Client: The target is the probable septum site-determining protein MinC from Clostridium botulinum.

Target sequence: MHKDGVLIKGNREGINATIDMEKFASFEDMLNMLIKKLSKGKHFYKGTTLILNVNLSLIKKNDIKKLKESLLNEIELNEIIFEQLEQESNIQTKIFNGVYEGKTKFIRRTVRSGQCLNYPGNIVIIGDVNSGAEVHAAGNIIVLGSLKGSVNAGNTGNKKSIIAAFLLEPEILKIADVITISPDGLDKPRYPEIAKVKDGTIIVEPYLANKYI

Starting minibinder sequence: MKELIFEVELPDGDADRAERYADYLADNLFRYFGAEDPEDSERYLRIEVLPGGRLRFTFNQDGLSEEEIRSIAAFFADIAGAAASDSEFEDD

Structure prediction before any mutation:
Amino acid sequence: MHKDGVLIKGNREGINATIDMEKFASFEDMLNMLIKKLSKGKHFYKGTTLILNVNLSLIKKNDIKKLKESLLNEIELNEIIFEQLEQESNIQTKIFNGVYEGKTKFIRRTVRSGQCLNYPGNIVIIGDVNSGAEVHAAGNIIVLGSLKGSVNAGNTGNKKSIIAAFLLEPEILKIADVITISPDGLDKPRYPEIAKVKDGTIIVEPYLANKYI
Amino acid sequence: MKELIFEVELPDGDADRAERYADYLADNLFRYFGAEDPEDSERYLRIEVLPGGRLRFTFNQDGLSEEEIRSIAAFFADIAGAAASDSEFEDD
Repeated sequence: MHKDGVLIKGNREGINATIDMEKFASFEDMLNMLIKKLSKGKHFYKGTTLILNVNLSLIKKNDIKKLKESLLNEIELNEIIFEQLEQESNIQTKIFNGVYEGKTKFIRRTVRSGQCLNYPGNIVIIGDVNSGAEVHAAGNIIVLGSLKGSVNAGNTGNKKSIIAAFLLEPEILKIADVITISPDGLDKPRYPEIAKVKDGTIIVEPYLANKYI
Repeated sequence: MKELIFEVELPDGDADRAERYADYLADNLFRYFGAEDPEDSERYLRIEVLPGGRLRFTFNQDGLSEEEIRSIAAFFADIAGAAASDSEFEDD
């Protein structure tokens, strides 16, 4: 078992790297570790094919391009082949794909008690969502601030929609047709949290664990 | 080393969107790091707009753990990706 999330095995056919995205806080941390490990033996890997086994649903399309370019520049590989790692079991636990579906509206203000926002796409609020405020979106709802009000993501039925906030202390979380009211008291971490649907219920996790673990 | 540097490249290299994203973040970050005003927040997090639609985040580890910095960086990277995609900004 590889505790650092990158397992490299070589044979006569090439290099196999198996990446456990759940072990990394970010794509960049994963990329740095991968480059670090490959650099240790780049004299042996020069001119070889790298087969990268990873859950592709956890990597943004643009990040795949960046990963490919970085590896080819840093390690003199001949080719990089991407293979999906146990794709179906990981898709359900890693709902956020890193690319927002649909149009996203960025709003720089606080949503105050009695106010109600509604948008037929994703909403990113740079500000707070106060108690008694409501935010409704067809897609994701992201709050760069304190989320204390009620939010309704994926209101067209999209259970893959997420709700995330810097401080997640909501009155009501609703994603598609799944509702949780006043989730149990959360620790007050100094990092963002994500709410998503898993097994028919809404769960709350640290942001990176939901996306890259 | 006291500072951790992380860069985010916007997919289309859209410098205007990179500036808007940086502007949107700059006004609000200081309060989440316990600072009284934006100038104090630079002790914990700086955001720079670079050529080609890149954003550079500089985190001061004295105020944040490595895990906290990684979580915050991922959060902002995903939001930057959304800003570079099919998005609009409402300035109020």

Consultant: Every structure and binding outcome here comes from prediction, not measurement.

Client: The first candidate gives the binder asparagine in place of Asp12 and lysine in place of Ser71. What is the consequence for binding?

Consultant: A predicted improvement, so this becomes the template, the design that further edits build on. The starting binder has no reliable placement, whereas Lys71 in helix 3 now rests against target Tyr191, Pro206 and Leu208. Binder Asn12 makes no lasting contact, though either edit could be responsible.

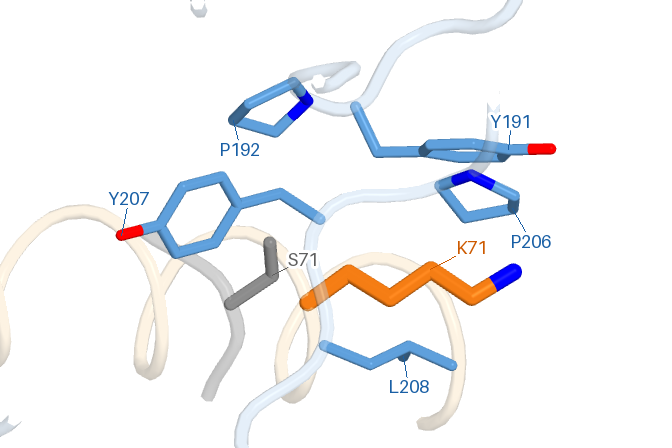
Lysine (orange) in place of binder Ser71 (gray), with target residues including Tyr191, Pro206 and Leu208 in blue. These views use one predicted model apiece and draw its polar contacts as dashes; the text follows the consensus of the predictions, so the two can differ.

Client: How is the favorability of binding affected by tyrosine in place of Val8, phenylalanine in place of both Leu25 and Asn28, and tryptophan in place of Glu88?

Consultant: It falls sharply in the prediction, leaving no credible pose. In the template, binder Glu88 pairs backbones with target Thr104 and Phe106 and hydrogen-bonds to Tyr119, while binder Leu25 and Asn28 meet target Leu144 and Ile126. Bulky rings may crowd these sites, but no single edit is isolated.

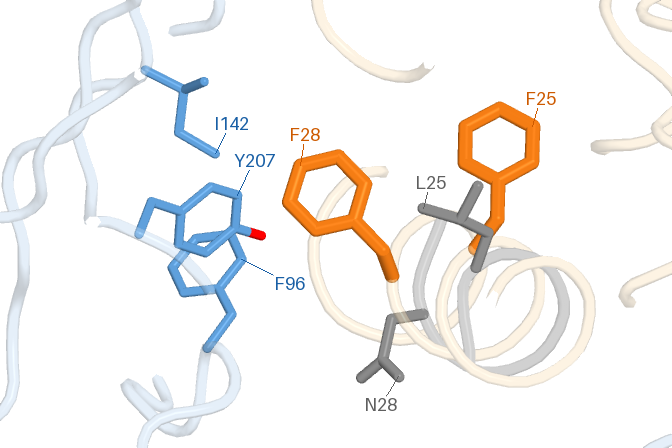
Phenylalanine in place of binder Asn28 and Leu25, old binder overlaid on the new pose, with target Phe96, Ile142 and Tyr207.

Client: Does a candidate with asparagine in place of Arg31, arginine in place of Asp78 and methionine in place of Phe89 outperform the template?

Consultant: No, it is predicted to do far worse, with no dependable pose. Binder Arg31 ordinarily forms a salt bridge with target Asp128, binder Asp78 hydrogen-bonds to target Tyr207, and binder Phe89 lies against target Phe106. Losing any of these could matter.

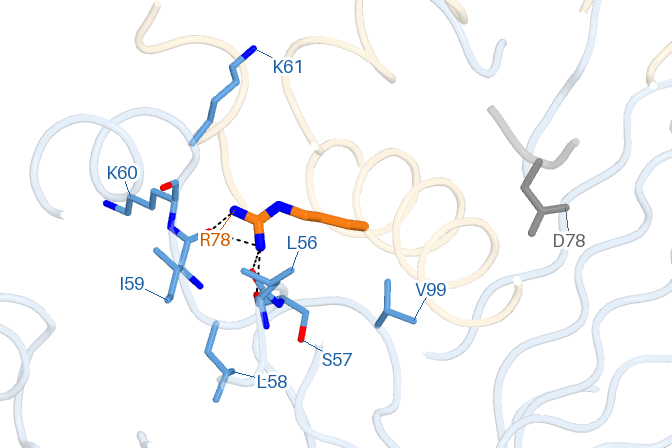
Arginine in place of binder Asp78, overlaid, with target Ile59, Lys60 and Val99.

Client: Up, down or flat: where does binding go with leucine in place of Ala82?

Consultant: Up, by prediction, and the edit joins the template. In helix 3, alanine only grazes target Val99 and Phe106, while leucine reaches target Phe96 and Tyr100, plausibly burying more nonpolar surface. Binder Tyr32 also gains a hydrogen bond to the backbone of target Gly145.

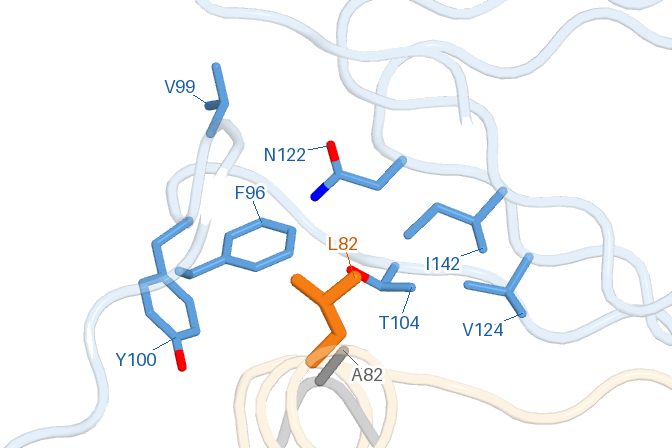
Leucine in place of binder Ala82, with target Phe96, Val99 and Tyr100.

Client: What follows from glutamate in place of Phe6 and histidine in place of Phe30?

Consultant: A large predicted decline, with no trustworthy placement. Neither phenylalanine consistently touches the target, so contacts do not explain it. One edit may disturb the binder's own fold.

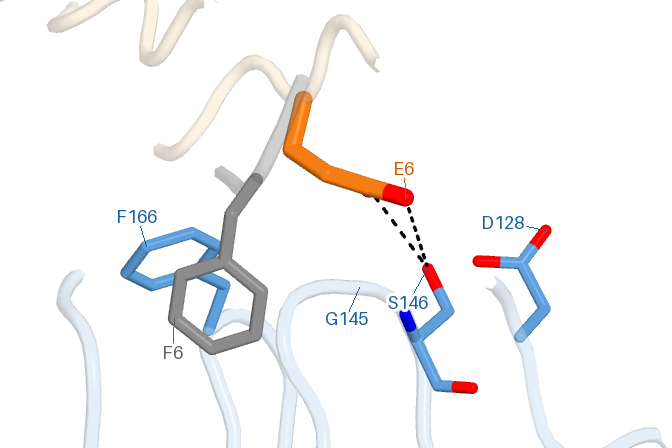
Glutamate in place of binder Phe6, overlaid, with target Asp128, Ser146 and Phe166.

Client: How does favorability respond to methionine in place of Phe89 alone?

Consultant: It drops steeply in the model, and the pose becomes uncertain. Binder Phe89, in strand 4, sits against target Phe106. Methionine is also nonpolar, so the flat, rigid ring is probably what counts.

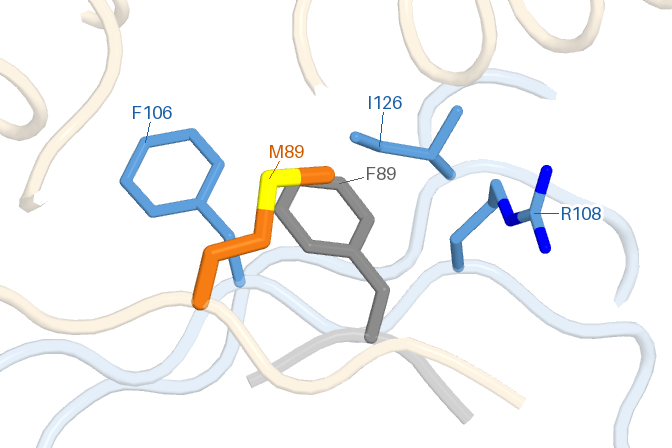
Methionine in place of binder Phe89, overlaid, with target Phe106, Arg108 and Ile126.

Client: Do aspartate in place of Asn28, serine in place of Lys71 and alanine in place of Leu82 beat the template?

Consultant: No, predicted performance is on par, so the template stays. Binder Ser71 keeps target Tyr191 and hydrogen-bonds to the Pro192 backbone, binder Ala82 meets target Tyr100 and Phe106, and binder Asp28 only brushes target Ile126. New contacts, including a salt bridge from binder Asp78 to target Lys211, may offset undoing two earlier edits.

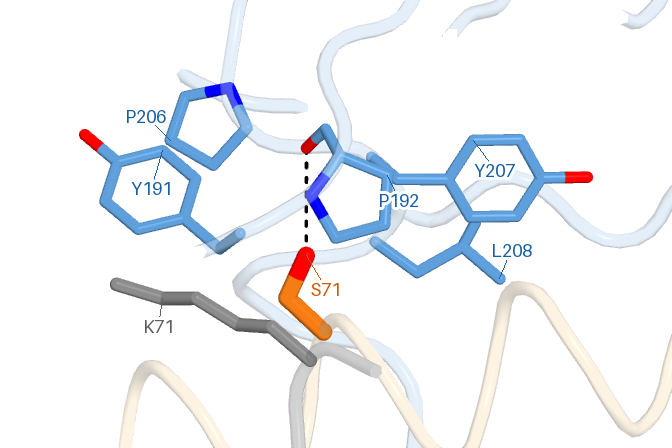
Serine in place of binder Lys71, with target Tyr191, Pro192 and Pro206.

Client: Which way does binding move with tyrosine in place of Leu4, aspartate in place of Asn28, methionine in place of Leu29 and asparagine in place of Asp86?

Consultant: Up, as computed, and all four carry forward. Their own contacts explain little: binder Tyr4 and Met29 have no stable target partner, and Asn86 retains the backbone hydrogen bond to target Thr104. Elsewhere, binder Glu90 gains a salt bridge with target Arg109, while binder Glu88 loses one with target Lys105.

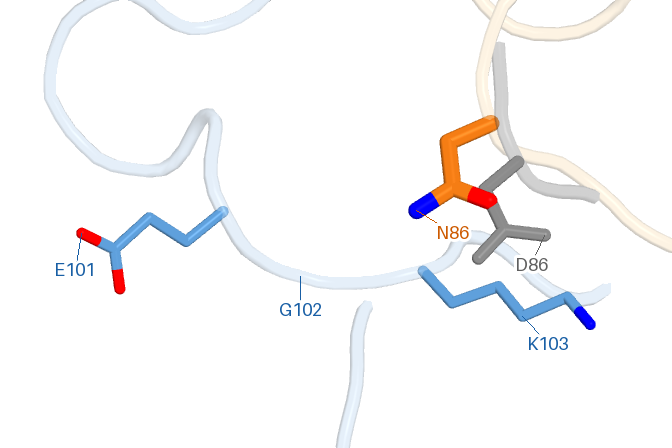
Asparagine in place of binder Asp86, with target Glu101, Gly102 and Lys103.

Client: What is the verdict on asparagine in place of Glu9, tryptophan in place of Tyr24 and leucine in place of Gly81?

Consultant: A predicted improvement, giving a new template. Binder Trp24 in helix 1 covers target Phe106, Ile107, Arg108 and Ile126, as tyrosine does. Binder Leu81 reaches target Gly98, and binder Asn9 skims target Ile95 and Phe96. Extra nonpolar surface may help, but the credit cannot be divided.

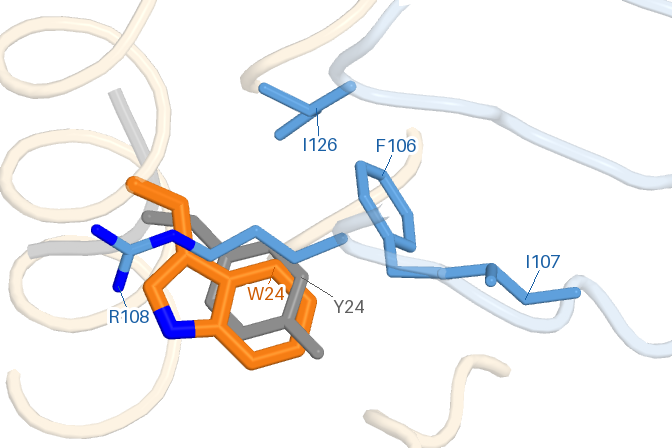
Tryptophan in place of binder Tyr24, overlaid, with target Phe106, Ile107, Arg108 and Ile126.

Client: What happens to favorability with glutamine in place of Trp24?

Consultant: It goes far down in the prediction, and the binder shifts. Glutamine loses target Phe106 and Ile107 and scarcely reaches Arg108 and Ile126, while binder Asp27 loses its salt bridge to target Arg108. This patch appears to need a broad aromatic face.

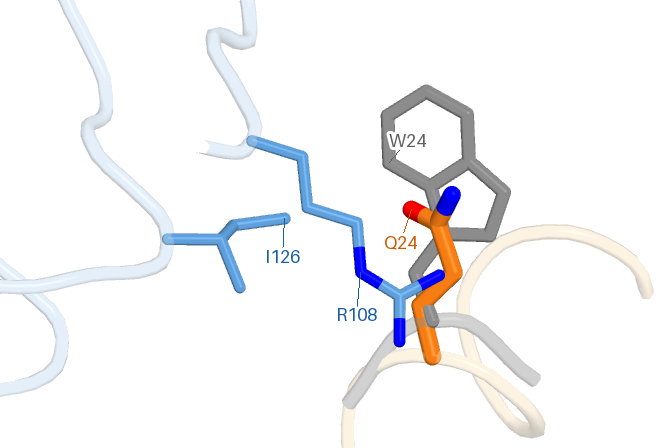
Glutamine in place of binder Trp24, overlaid, with target Arg108 and Ile126.

Client: Do phenylalanine in place of Tyr21 and leucine in place of Ser41 improve on the template?

Consultant: No, modelled binding is about equal, and neither is kept. Binder Phe21 holds target Phe106 but loses Ile126 as the pose moves, and position 41 makes no persistent contact either way. The tyrosine hydroxyl seems to contribute little here.

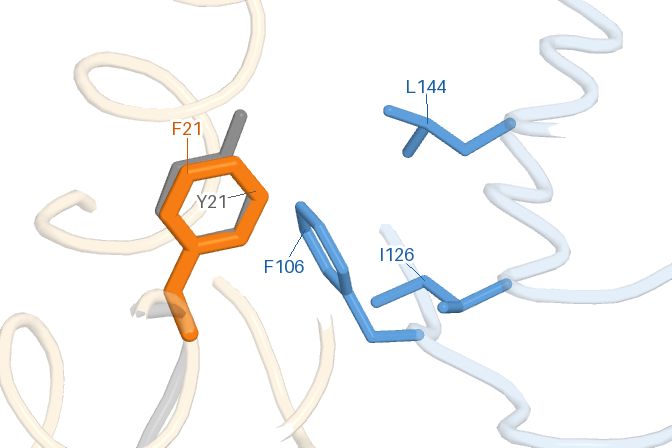
Phenylalanine in place of binder Tyr21, overlaid, with target Phe106, Ile126 and Leu144.

Client: Up, down or flat for aspartate in place of Phe6 and tryptophan in place of Gly63?

Consultant: Up, in the prediction, and both enter the template. Binder Trp63 keeps the loop's backbone hydrogen bond to target Arg190. Binder Asp6 gives up contacts that Phe6 by now makes with target Gln92 and Lys94, while binder Ala74 gains target Tyr207. These changes offer no clear cause.

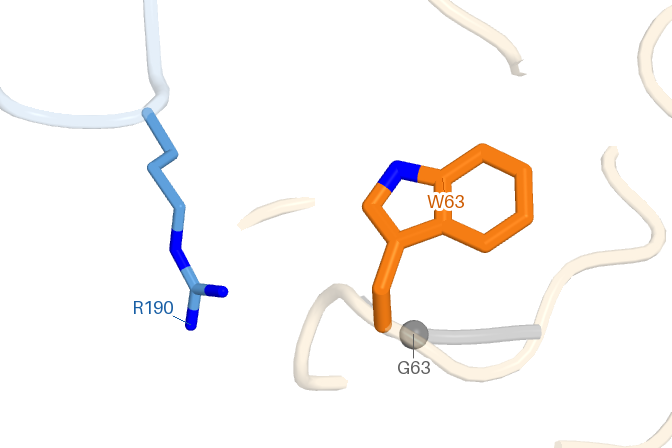
Tryptophan in place of binder Gly63, with target Arg190.

Client: What is the consequence of phenylalanine in place of Tyr21 with aspartate in place of Gly53?

Consultant: A slight predicted decline. Binder Phe21 still meets target Phe106 and Ile126, and Asp53 has no regular target partner. The cost may lie elsewhere in helix 1, where binder Leu25 and Met29 lose target Leu144.

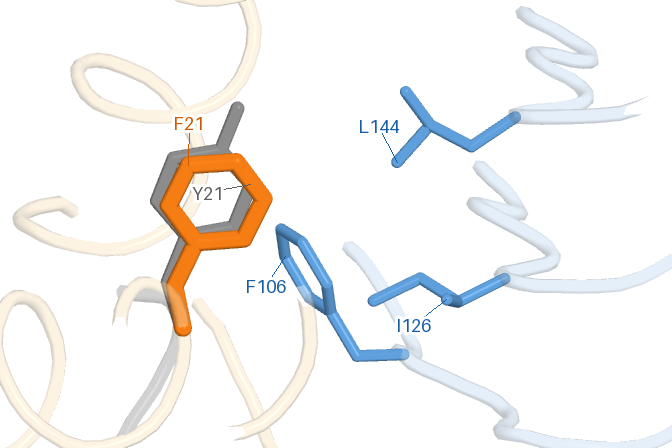
Phenylalanine in place of binder Tyr21, overlaid, alongside target Phe106, Ile126 and Leu144.

Client: How is favorability affected by tryptophan in place of Leu64, methionine in place of Ile79, phenylalanine in place of Ala83 and tyrosine in place of Glu90?

Consultant: It is predicted to go down. Binder Met79 trades target Phe106 for Val124, and binder Tyr90 trades target Ile107 for Lys105, while Trp64 and Phe83 keep their predecessors' partners. Binder Tyr21 loses target Phe106 and Ile126, suggesting that the combined bulk unsettles this patch.

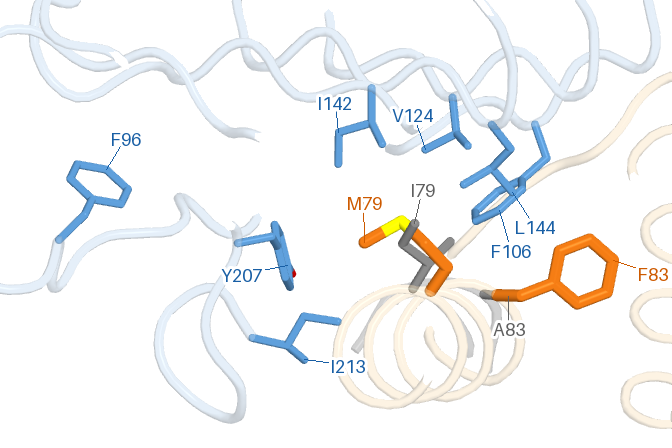
Methionine in place of binder Ile79 and phenylalanine in place of Ala83, with target Phe106, Val124 and Ile142.

Client: Do arginine in place of Trp24, histidine in place of Lys71, glutamate in place of Asp78 and tyrosine in place of Leu82 outperform the template?

Consultant: No, predicted binding is far poorer, without a convincing pose. Losing the Trp24 ring is a likely cause, given the glutamine result. The helix 3 edits may contribute, since binder Lys71 normally contacts target Tyr191 and Pro206, and binder Asp78 hydrogen-bonds to target Tyr207.

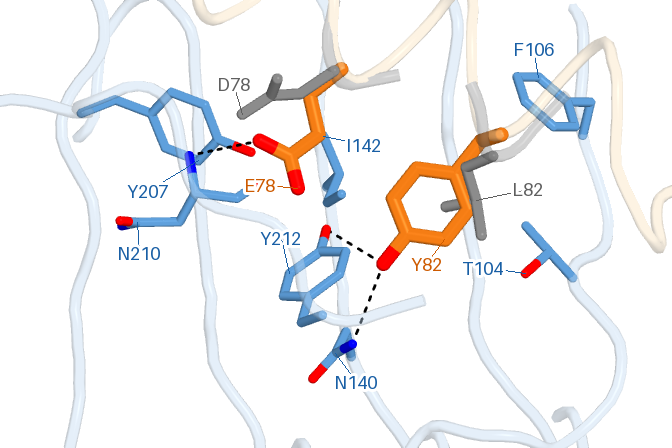
Tyrosine in place of binder Leu82 and glutamate in place of Asp78, with target Phe106, Ile142 and Tyr207.

Client: Which way does binding go with only aspartate in place of Gly53?

Consultant: Flat, as modelled, so the template stands. Unlike glycine, Asp53 touches target Lys60, but binder Leu25 and Met29 again lose target Leu144. That loss alone therefore seems insufficient to explain the earlier slight decline, and binder Phe21 may have a small cost in this template.

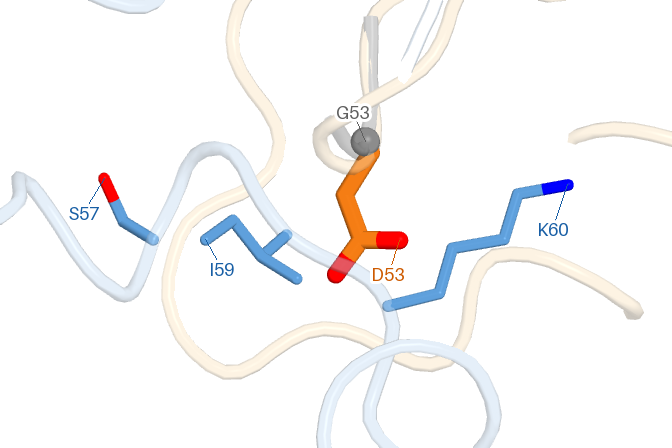
Aspartate in place of binder Gly53, overlaid, with target Ser57, Ile59 and Lys60.

Client: What is the verdict on glycine in place of Trp63 and alanine in place of both Asp78 and Leu81?

Consultant: A predicted decline. Binder Ala78 still touches target Tyr207 but loses the hydrogen bond and the contact with Phe96. Binder Gly63 only grazes target Arg190, and binder Ala81 moves from target Lys94 to Ile95 and Tyr212. The lost hydrogen bonds may matter, though the edits are not separated.

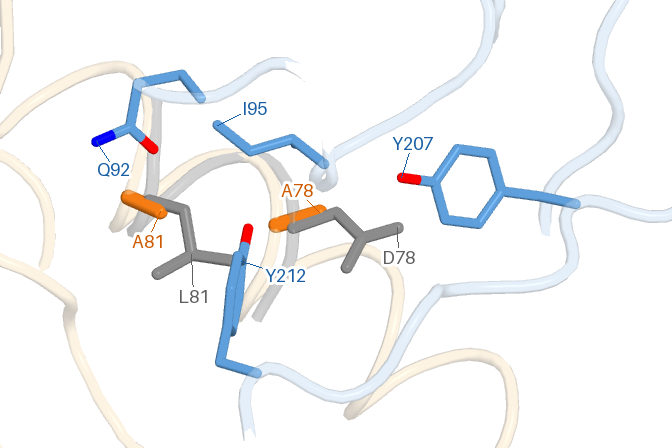
Alanine in place of binder Asp78 and Leu81, overlaid, with target Ile95, Tyr207 and Tyr212.

Client: Which design is best overall?

Consultant: The template that takes in Asp6 and Trp63, which is predicted to bind far better than the start, with a confidently modelled interface. It also carries Tyr4, Asn9, Asn12, Trp24, Asp28, Met29, Lys71, Leu81, Leu82 and Asn86.

Final sequence: MKEYIDEVNLPNGDADRAERYADWLADDMFRYFGAEDPEDSERYLRIEVLPGGRLRFTFNQDWLSEEEIRKIAAFFADIALLAASNSEFEDD

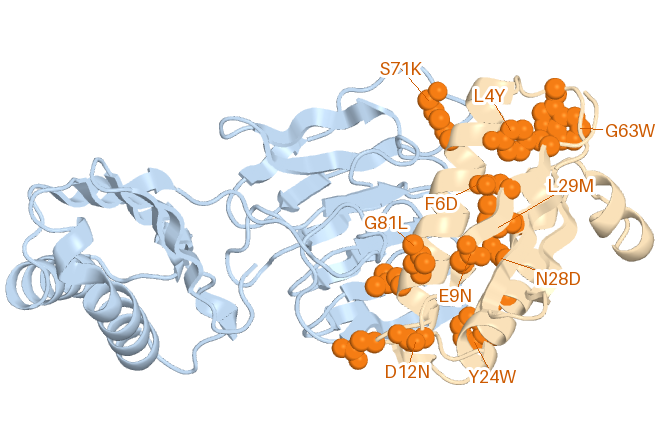
The final complex, with the target pale blue, the binder pale orange and side chains that differ from the start as orange spheres.

Client: What does this target want from a binder?

Consultant: Most clearly, the predictions favor aromatic rings against target Phe106, supplied by binder Trp24 and Phe89. Beside these, binder Phe75, Phe76 and Ile79 cover the nonpolar surface around target Ile142, Leu144 and Phe166, and binder residues 86, 88 and 90 pair backbones with the target strand at Thr104 and Phe106.

Around that core, the favored design has matching polar groups: binder Asp27 and Asp92 for target Arg108, binder Arg31 and Tyr32 for target Asp128, binder Glu68 for target Arg190, and binder Asp78 for target Tyr207. None of these is isolated by an edit.

The predictions also favor leucine over alanine at binder position 82, though that may depend on context. They disfavor replacing the rings at 24 or 89 with flexible chains, and adding several bulky side chains at once where the interface is already packed.